The target is a bacterial NAD(P)H-dependent oxidoreductase.

Target sequence: MIKILAISGSLRKNSYNSALLRAMIKLAPENVSVEFFEGLGELPLFNPDSEELEIPSVIHFRNQLASHDGIVIASPEYAHGVTGAMKNALDWVVGSGELVYKPVAVINAAPHATYAYASIIETLRVMTADIDPVASKVLPSAGQKLSTDEIYTHKEISNALRSTLVSLAQTIRSRDAATSSEKNASWNLF

Starting minibinder: MDYEEVMALSPEDQRRAMQDIHVEYIALRRQGKLTHRQERRYRHLKRIVFLYLLGEPPSSLDQ

A model of the two together, with the target as the first chain:
Amino acid sequence: MIKILAISGSLRKNSYNSALLRAMIKLAPENVSVEFFEGLGELPLFNPDSEELEIPSVIHFRNQLASHDGIVIASPEYAHGVTGAMKNALDWVVGSGELVYKPVAVINAAPHATYAYASIIETLRVMTADIDPVASKVLPSAGQKLSTDEIYTHKEISNALRSTLVSLAQTIRSRDAATSSEKNASWNLF
Amino acid sequence: MDYEEVMALSPEDQRRAMQDIHVEYIALRRQGKLTHRQERRYRHLKRIVFLYLLGEPPSSLDQ
Repeated sequence: MIKILAISGSLRKNSYNSALLRAMIKLAPENVSVEFFEGLGELPLFNPDSEELEIPSVIHFRNQLASHDGIVIASPEYAHGVTGAMKNALDWVVGSGELVYKPVAVINAAPHATYAYASIIETLRVMTADIDPVASKVLPSAGQKLSTDEIYTHKEISNALRSTLVSLAQTIRSRDAATSSEKNASWNLF
Repeated sequence: MDYEEVMALSPEDQRRAMQDIHVEYIALRRQGKLTHRQERRYRHLKRIVFLYLLGEPPSSLDQ
């Protein structure tokens, strides 16, 4: 069973980015599970002085990342940037390294939101994440924001989300096969 | 290689060097028990990672 963690950069209850990720739970292909990360808003503001402290919300987040084979990220763009909540979450794992060689896909629900997308990609790149360029894509527009249930039944958007999950699952399988043949390789230390 | 040597590289070479440094740092961080040599290496790499990715050295007195 391939385990994928979905992380929304939005803390809003009725976020379209969150709805897209929650729809992936039902859209997951055979032998893939998707879990939506509920705790983003519980993370304290990152301070390097606190990096090694045993903060329960941070421990939980790091453990969720470590226990999943791949990550899917979707974030709205706030003032030409990634959301504060998403950037804060990423900061908390710079020193602990749960994203090092972790397969990651970044989906973009807003074609004009190019700054946040580029920022997230660069942040993940410098953190040595394994960004899946095929799974990371701009989603087709529905002309309006849909609920999770409406996304699930929307042909074009649901197919794009399935495609992201299929591609990410293939990347995870390929990485597992390579890691098995190269036992004790540096990236297999997690 | 130390932080000053990393920053003297071209941007692309910095990226390649930091990938190797980051991976070794995480491997040592997760090993648990370190030898004296590994502990020195760990502190050395941690300083580079924190300066490069966070803009500040670690706050520990041993760093």

All structures and binding effects here are computed rather than measured, and they may be mistaken.

## Trial 1: positions 29 and 53

Problem: The starting binder is the first incumbent, or best design so far. How does it fare with glutamine in place of Arg29 and tyrosine in place of Leu53?

Solution: The pair is predicted to weaken binding. In the incumbent, Arg29 on helix 2 forms a salt bridge with target Glu51 and a hydrogen bond to the backbone of target Gly95, while Leu53 on helix 3 rests against target Val94 and Val126. The variant has no reliable bound structure, so either the lost charge or the bulkier, more polar ring could be responsible.

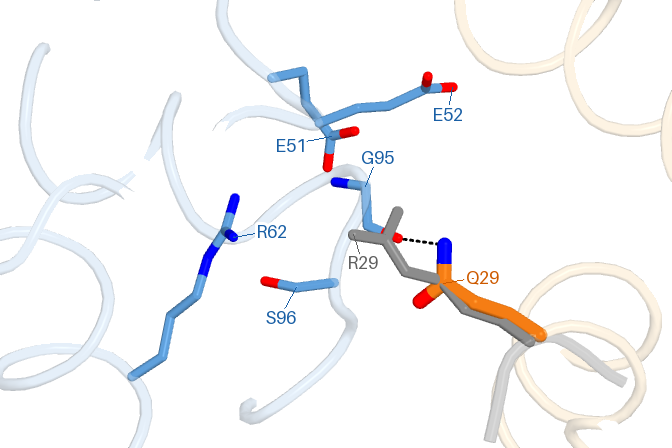
Glutamine in place of Arg29 near target Glu51, Arg62 and Gly95, with the old side chain gray, the new one orange and target residues blue. These views use one predicted model apiece and draw its polar contacts as dashes; the description keeps to bonds found in a majority of the models.

## Trial 2: position 59

Problem: What does histidine in place of the binder's loop residue Ser59 do?

Solution: Predicted binding is essentially unchanged. Histidine still touches target Asp49 but loses serine's hydrogen bond to it, suggesting that this bond is dispensable. Ser59 stays.

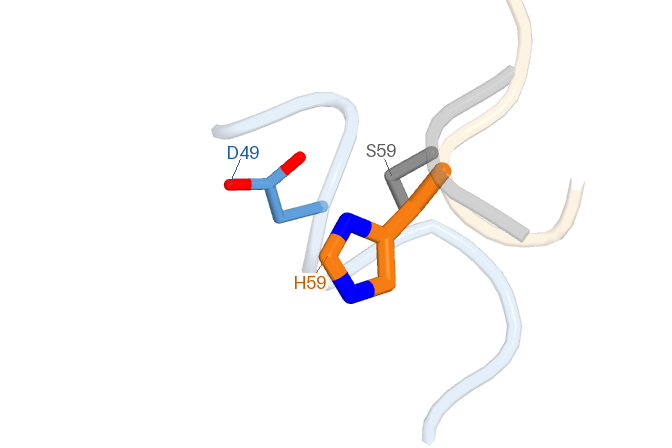
Histidine in place of Ser59, beside target Asp49.

## Trial 3: position 27

Problem: What follows from tyrosine in place of Ala27, on helix 2?

Solution: The prediction hardly moves. Alanine makes no lasting contact, whereas tyrosine reaches target Leu189 and Phe190. Touching this hydrophobic patch is apparently not enough, and the incumbent stands.

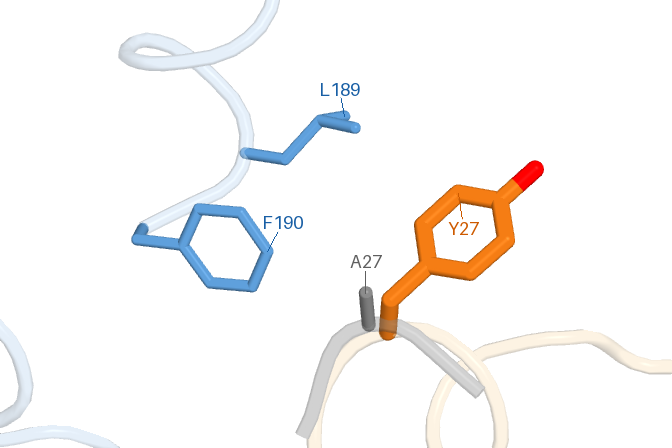
Tyrosine in place of Ala27, with target Leu189 and Phe190.

## Trial 4: positions 19, 23, 27 and 59

Problem: How does the binder respond to threonine in place of Gln19, aspartate in place of Val23, tryptophan in place of Ala27 and histidine in place of Ser59?

Solution: Together they are predicted to weaken binding, and are dropped. The incumbent's Gln19 and Val23 lie against target Thr128 and Tyr101, respectively, but the variant cannot be placed with confidence. Histidine 59 is neutral alone, which points to the helix 2 substitutions. Putting a charge against an aromatic ring may be costly, though no one cause is isolated.

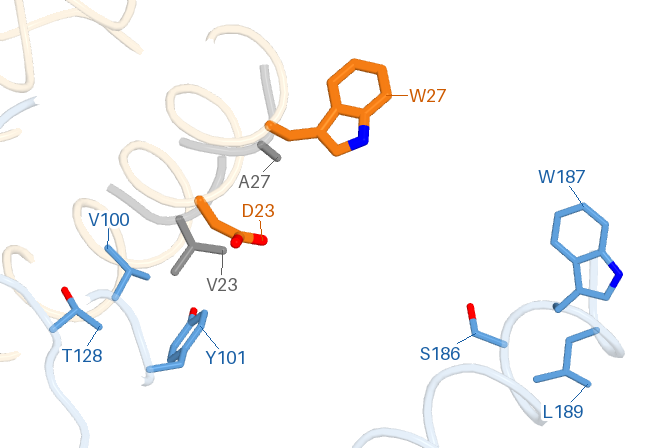
Aspartate in place of Val23 and tryptophan in place of Ala27, near target Tyr101, Trp187 and Leu189.

## Trial 5: position 22

Problem: What is the effect of tyrosine in place of His22, on helix 2?

Solution: This substitution is predicted to strengthen binding greatly, giving a new incumbent. Both residues hydrogen-bond to the backbone of target Val94 and contact target Val100 and Met127. Tyrosine gives up a hydrogen bond to target Thr128 but adds packing against Val94, and binder Ile26 now meets Val100. The larger ring probably fills this hydrophobic site better while still satisfying the backbone.

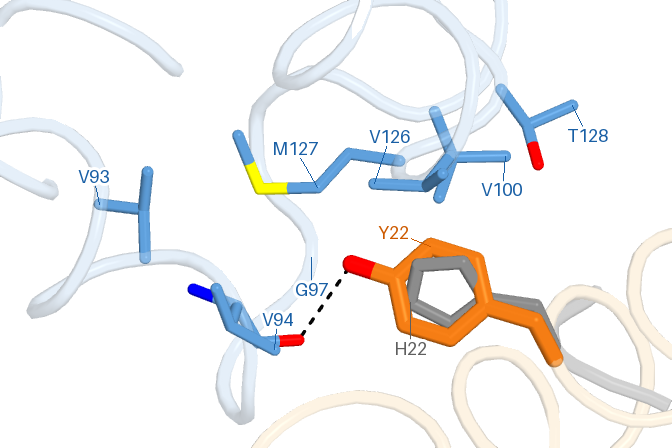
Tyrosine in place of His22, among target Val94, Val100, Met127 and Thr128.

## Trial 6: positions 22, 25, 30 and 42

Problem: What comes of histidine in place of Tyr22, glutamate in place of Tyr25, methionine in place of Arg30 and asparagine in place of Tyr42?

Solution: The set is predicted to weaken binding sharply, so the incumbent remains. No dependable bound structure emerges. Undoing trial 5 probably explains much of the loss. The incumbent's Tyr25 and Arg30 also hydrogen-bond to the target backbone, at Gly95 and Gly97 respectively, while its Tyr42 only grazes target Glu52. Their shares cannot be separated.

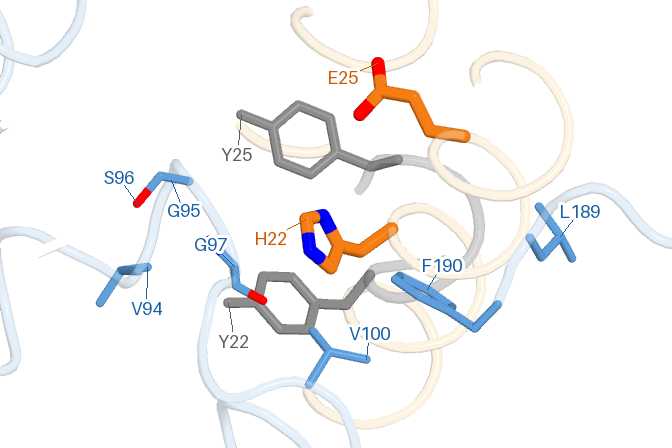
Histidine in place of Tyr22 and glutamate in place of Tyr25, overlaid on the earlier design's pose near target Val94, Gly95 and Val100.

## Trial 7: position 15

Problem: Does serine in place of Arg15, on helix 2, make a difference?

Solution: Binding is predicted to stay about level. Arginine lies against the target's like-charged Arg125, whereas serine hydrogen-bonds to it. That looks favorable, yet the contacts do not explain why nothing is gained. Arg15 is retained.

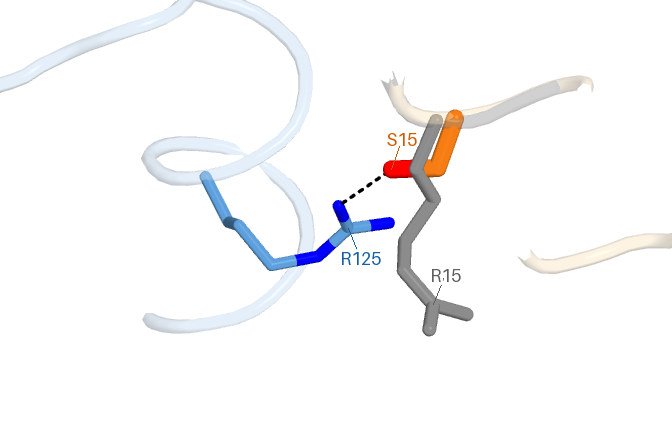
Serine in place of Arg15, next to target Arg125.

## Trial 8: position 54

Problem: How does phenylalanine in place of Leu54, on helix 3, compare?

Solution: There is no appreciable change in predicted binding. The ring keeps leucine's contacts with target Phe46 and Val94 and adds target Pro48. The site seems to accept either hydrophobic side chain, and the incumbent holds.

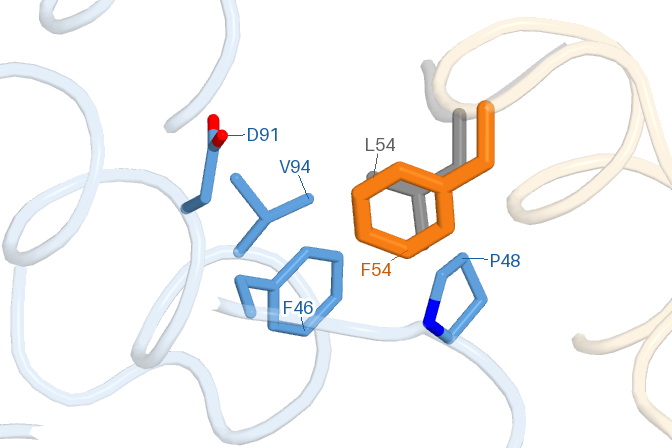
Phenylalanine in place of Leu54, with target Phe46, Pro48 and Val94.

## Trial 9: positions 27 and 33

Problem: What happens with methionine in place of Ala27 and histidine in place of the loop residue Lys33?

Solution: The two are predicted to strengthen binding, and both enter the incumbent. Methionine reaches target Ser186, Leu189 and Phe190, and binder Arg30 gains a hydrogen bond to the Leu189 backbone. A flexible chain may fit this patch better than the rigid tyrosine of trial 3. Neither residue at position 33 has a lasting target contact, but the substitutions are not tested separately.

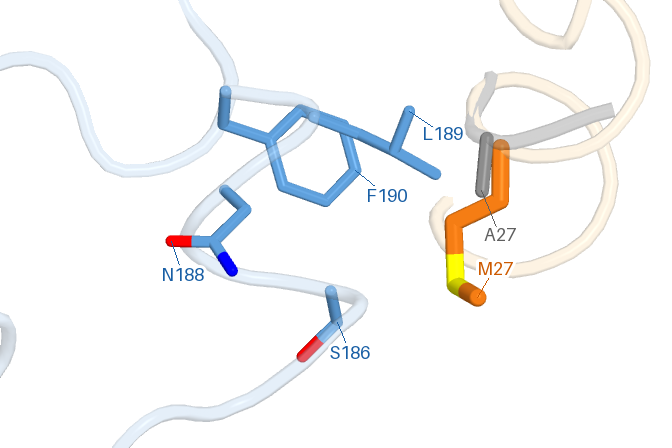
Methionine in place of Ala27, with target Ser186, Leu189 and Phe190.

## Trial 10: positions 26 and 46

Problem: Where do aspartate in place of Ile26 and asparagine in place of Lys46 leave the binder?

Solution: They are predicted to weaken binding severely, and neither is kept. The incumbent's Ile26 nestles against target Ser96, Gly97, Val100 and Phe190, and its Lys46 forms a salt bridge with target Glu52. The variant's placement is uncertain. Burying a carboxylate and removing a charge pair could both contribute.

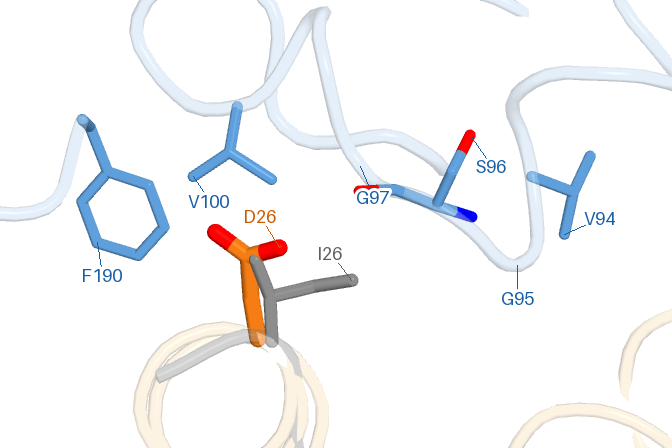
Aspartate in place of Ile26, overlaid on the earlier design's pose near target Ser96, Gly97, Val100 and Phe190.

## Trial 11: position 53

Problem: What results from phenylalanine in place of Leu53, on helix 3?

Solution: It is predicted to weaken binding, so leucine stays. Leucine touches target Val94 and Val126, but the ring keeps only Val126, suggesting a poorer fit in these surroundings. A new salt bridge between binder Arg15 and target Glu122 does not make up the difference.

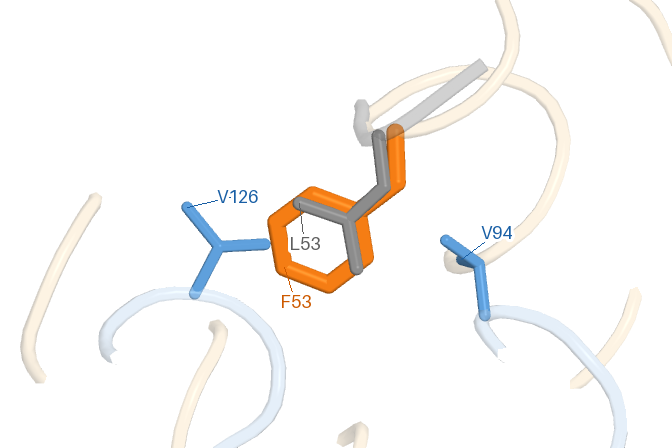
Phenylalanine in place of Leu53, near target Val94 and Val126.

## Trial 12: positions 27 and 29

Problem: How does helix 2 fare with threonine in place of both Met27 and Arg29?

Solution: The double substitution is predicted to weaken binding and is set aside. Neither threonine holds a target contact, probably because both are too short. Gone are methionine's packing on target Ser186, Leu189 and Phe190, and arginine's bonds to target Glu51 and Gly95. Binder Lys46 picks up Glu51, but binder Arg30 loses its hydrogen bond to Leu189.

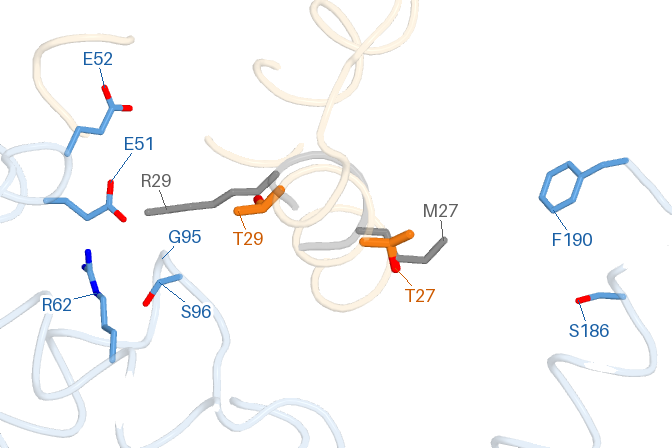
Threonine in place of Met27 and Arg29, with target Glu51, Gly95, Ser186 and Phe190.

## Trial 13: positions 15 and 30

Problem: What do valine in place of Arg15 and phenylalanine in place of Arg30 bring?

Solution: This pairing is predicted to weaken binding, leaving the incumbent unchanged. Valine touches target Arg125 and Val126. Phenylalanine leans on target Ser96 but cannot reproduce Arg30's hydrogen bonds to the target backbone at Gly97 and Leu189, and binder Ile26 and Arg29 lose some packing. Since position 15 tolerates serine, position 30 is the likelier cause, though this is unproven.

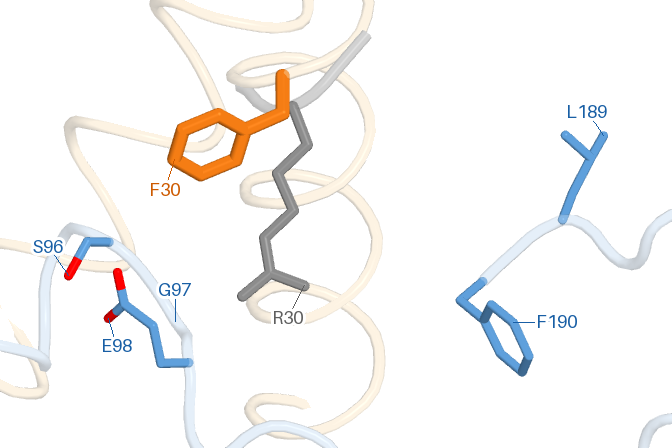
Phenylalanine in place of Arg30, near target Ser96, Gly97 and Leu189.

## Trial 14: positions 20, 53, 54 and 57

Problem: What is the outcome of glutamate in place of Asp20, phenylalanine in place of both Leu53 and Leu54, and valine in place of Pro57?

Solution: The combination is predicted to strengthen binding and becomes the incumbent. Binder Phe53 now contacts target Val94, Val126 and Met127, while binder Phe54 contacts target Phe46, Asp91 and Val94. Nearby, binder Phe50 gains target Pro48 and binder Tyr52 gains Val126. Position 20 still has no lasting contact, and the loop's Val57 only brushes Pro48.

Alone, Phe53 is unfavorable and Phe54 neutral, so context matters. The rings may settle together, or removing proline may let the end of helix 3 adjust, but no single substitution can be credited.

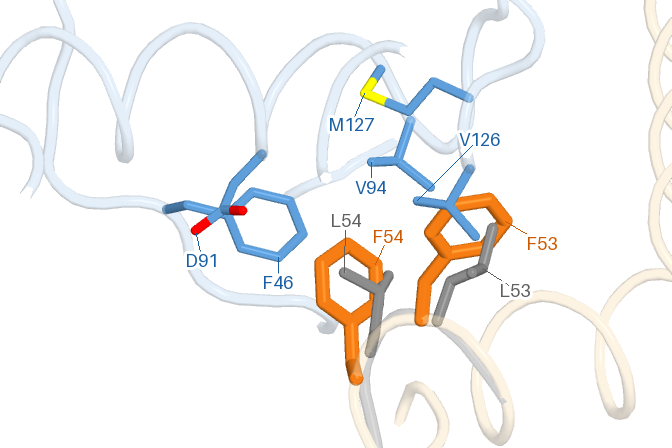
Phenylalanine in place of Leu53 and Leu54, with target Phe46, Asp91, Val94, Val126 and Met127.

## Trial 15: position 22

Problem: How does glutamine in place of Tyr22 affect the design?

Solution: Glutamine is predicted to weaken binding, so tyrosine stays. It touches target Val100 and hydrogen-bonds to target Thr128, but loses the contacts with target Val94 and Met127. Binder Tyr25 also loses its hydrogen bond to target Gly95. As with histidine, bonding to Thr128 seems a poor substitute for tyrosine's fit.

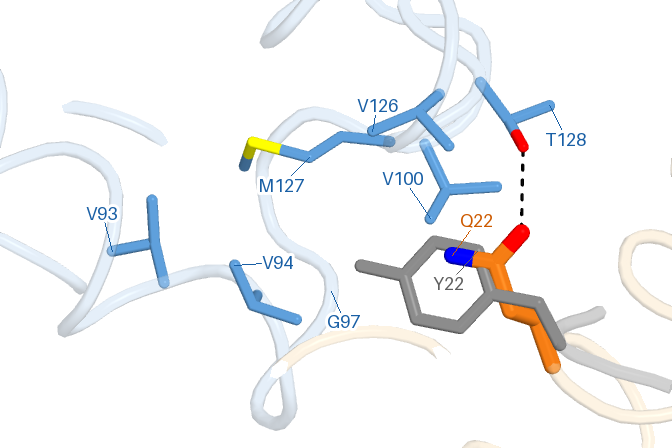
Glutamine in place of Tyr22, among target Val94, Val100, Met127 and Thr128.

## Trial 16: position 23

Problem: What changes with tryptophan in place of Val23, on helix 2?

Solution: The substitution is predicted to weaken binding and is not adopted. Tryptophan keeps target Tyr101 but trades target Phe190 for Val100. Binder Ile26 also loses Phe190, and binder Met27 loses target Ser186 and Leu189. The bulky ring probably crowds this patch away from helix 2.

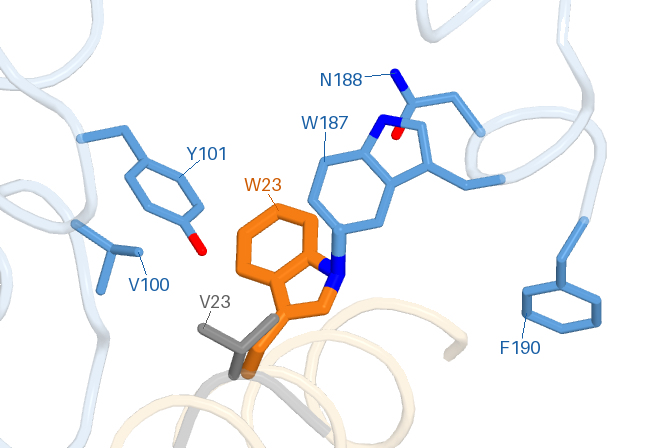
Tryptophan in place of Val23, near target Val100, Tyr101 and Phe190.

## What the target wants

The best design is that of trial 14, which also carries the substitutions from trials 5 and 9. It is predicted to bind far more strongly than the starting binder, with a confidently modelled interface.

Final sequence: MDYEEVMALSPEDQRRAMQEIYVEYIMLRRQGHLTHRQERRYRHLKRIVFLYFFGEVPSSLDQ

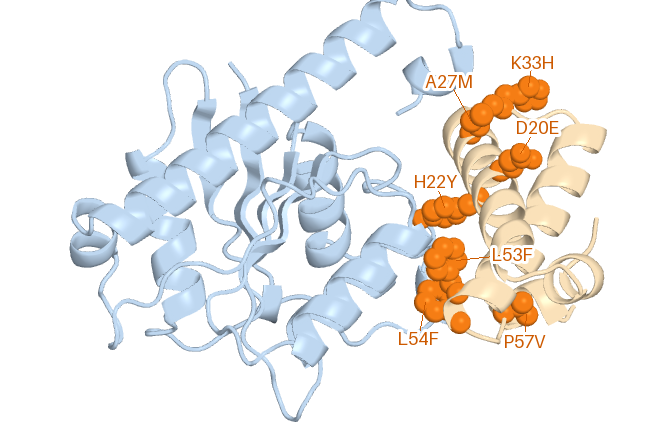
The final complex, with the target pale blue, the binder pale orange and side chains that differ from the start as orange spheres.

On helix 2, the predictions most clearly favor tyrosine at 22, combining hydrophobic packing with a hydrogen bond to the backbone of target Val94. Around target Tyr101, Leu189 and Phe190, they favor a compact valine at 23, a hydrophobic isoleucine at 26 and a flexible methionine at 27. Binder Tyr25, Arg29 and Arg30 supply hydrogen bonds to the target's Gly95–Gly97 backbone, while binder Arg29 and Lys46 pair with target Glu51 and Glu52. The support for positions 25 to 30 and 46 comes mainly from combined substitutions.

On helix 3, the predictions favor hydrophobic side chains at 53 and 54 against target Phe46, Val94 and Val126, with phenylalanines helping only as part of the trial 14 combination. Binder positions 15 and 59 appear more tolerant.

The predictions argue against histidine or glutamine at 22, tryptophan at 23 and phenylalanine at 53 on its own. Less certainly, they discourage acidic residues at 23, 25 and 26, and the removal of the long basic side chains at 29, 30 and 46.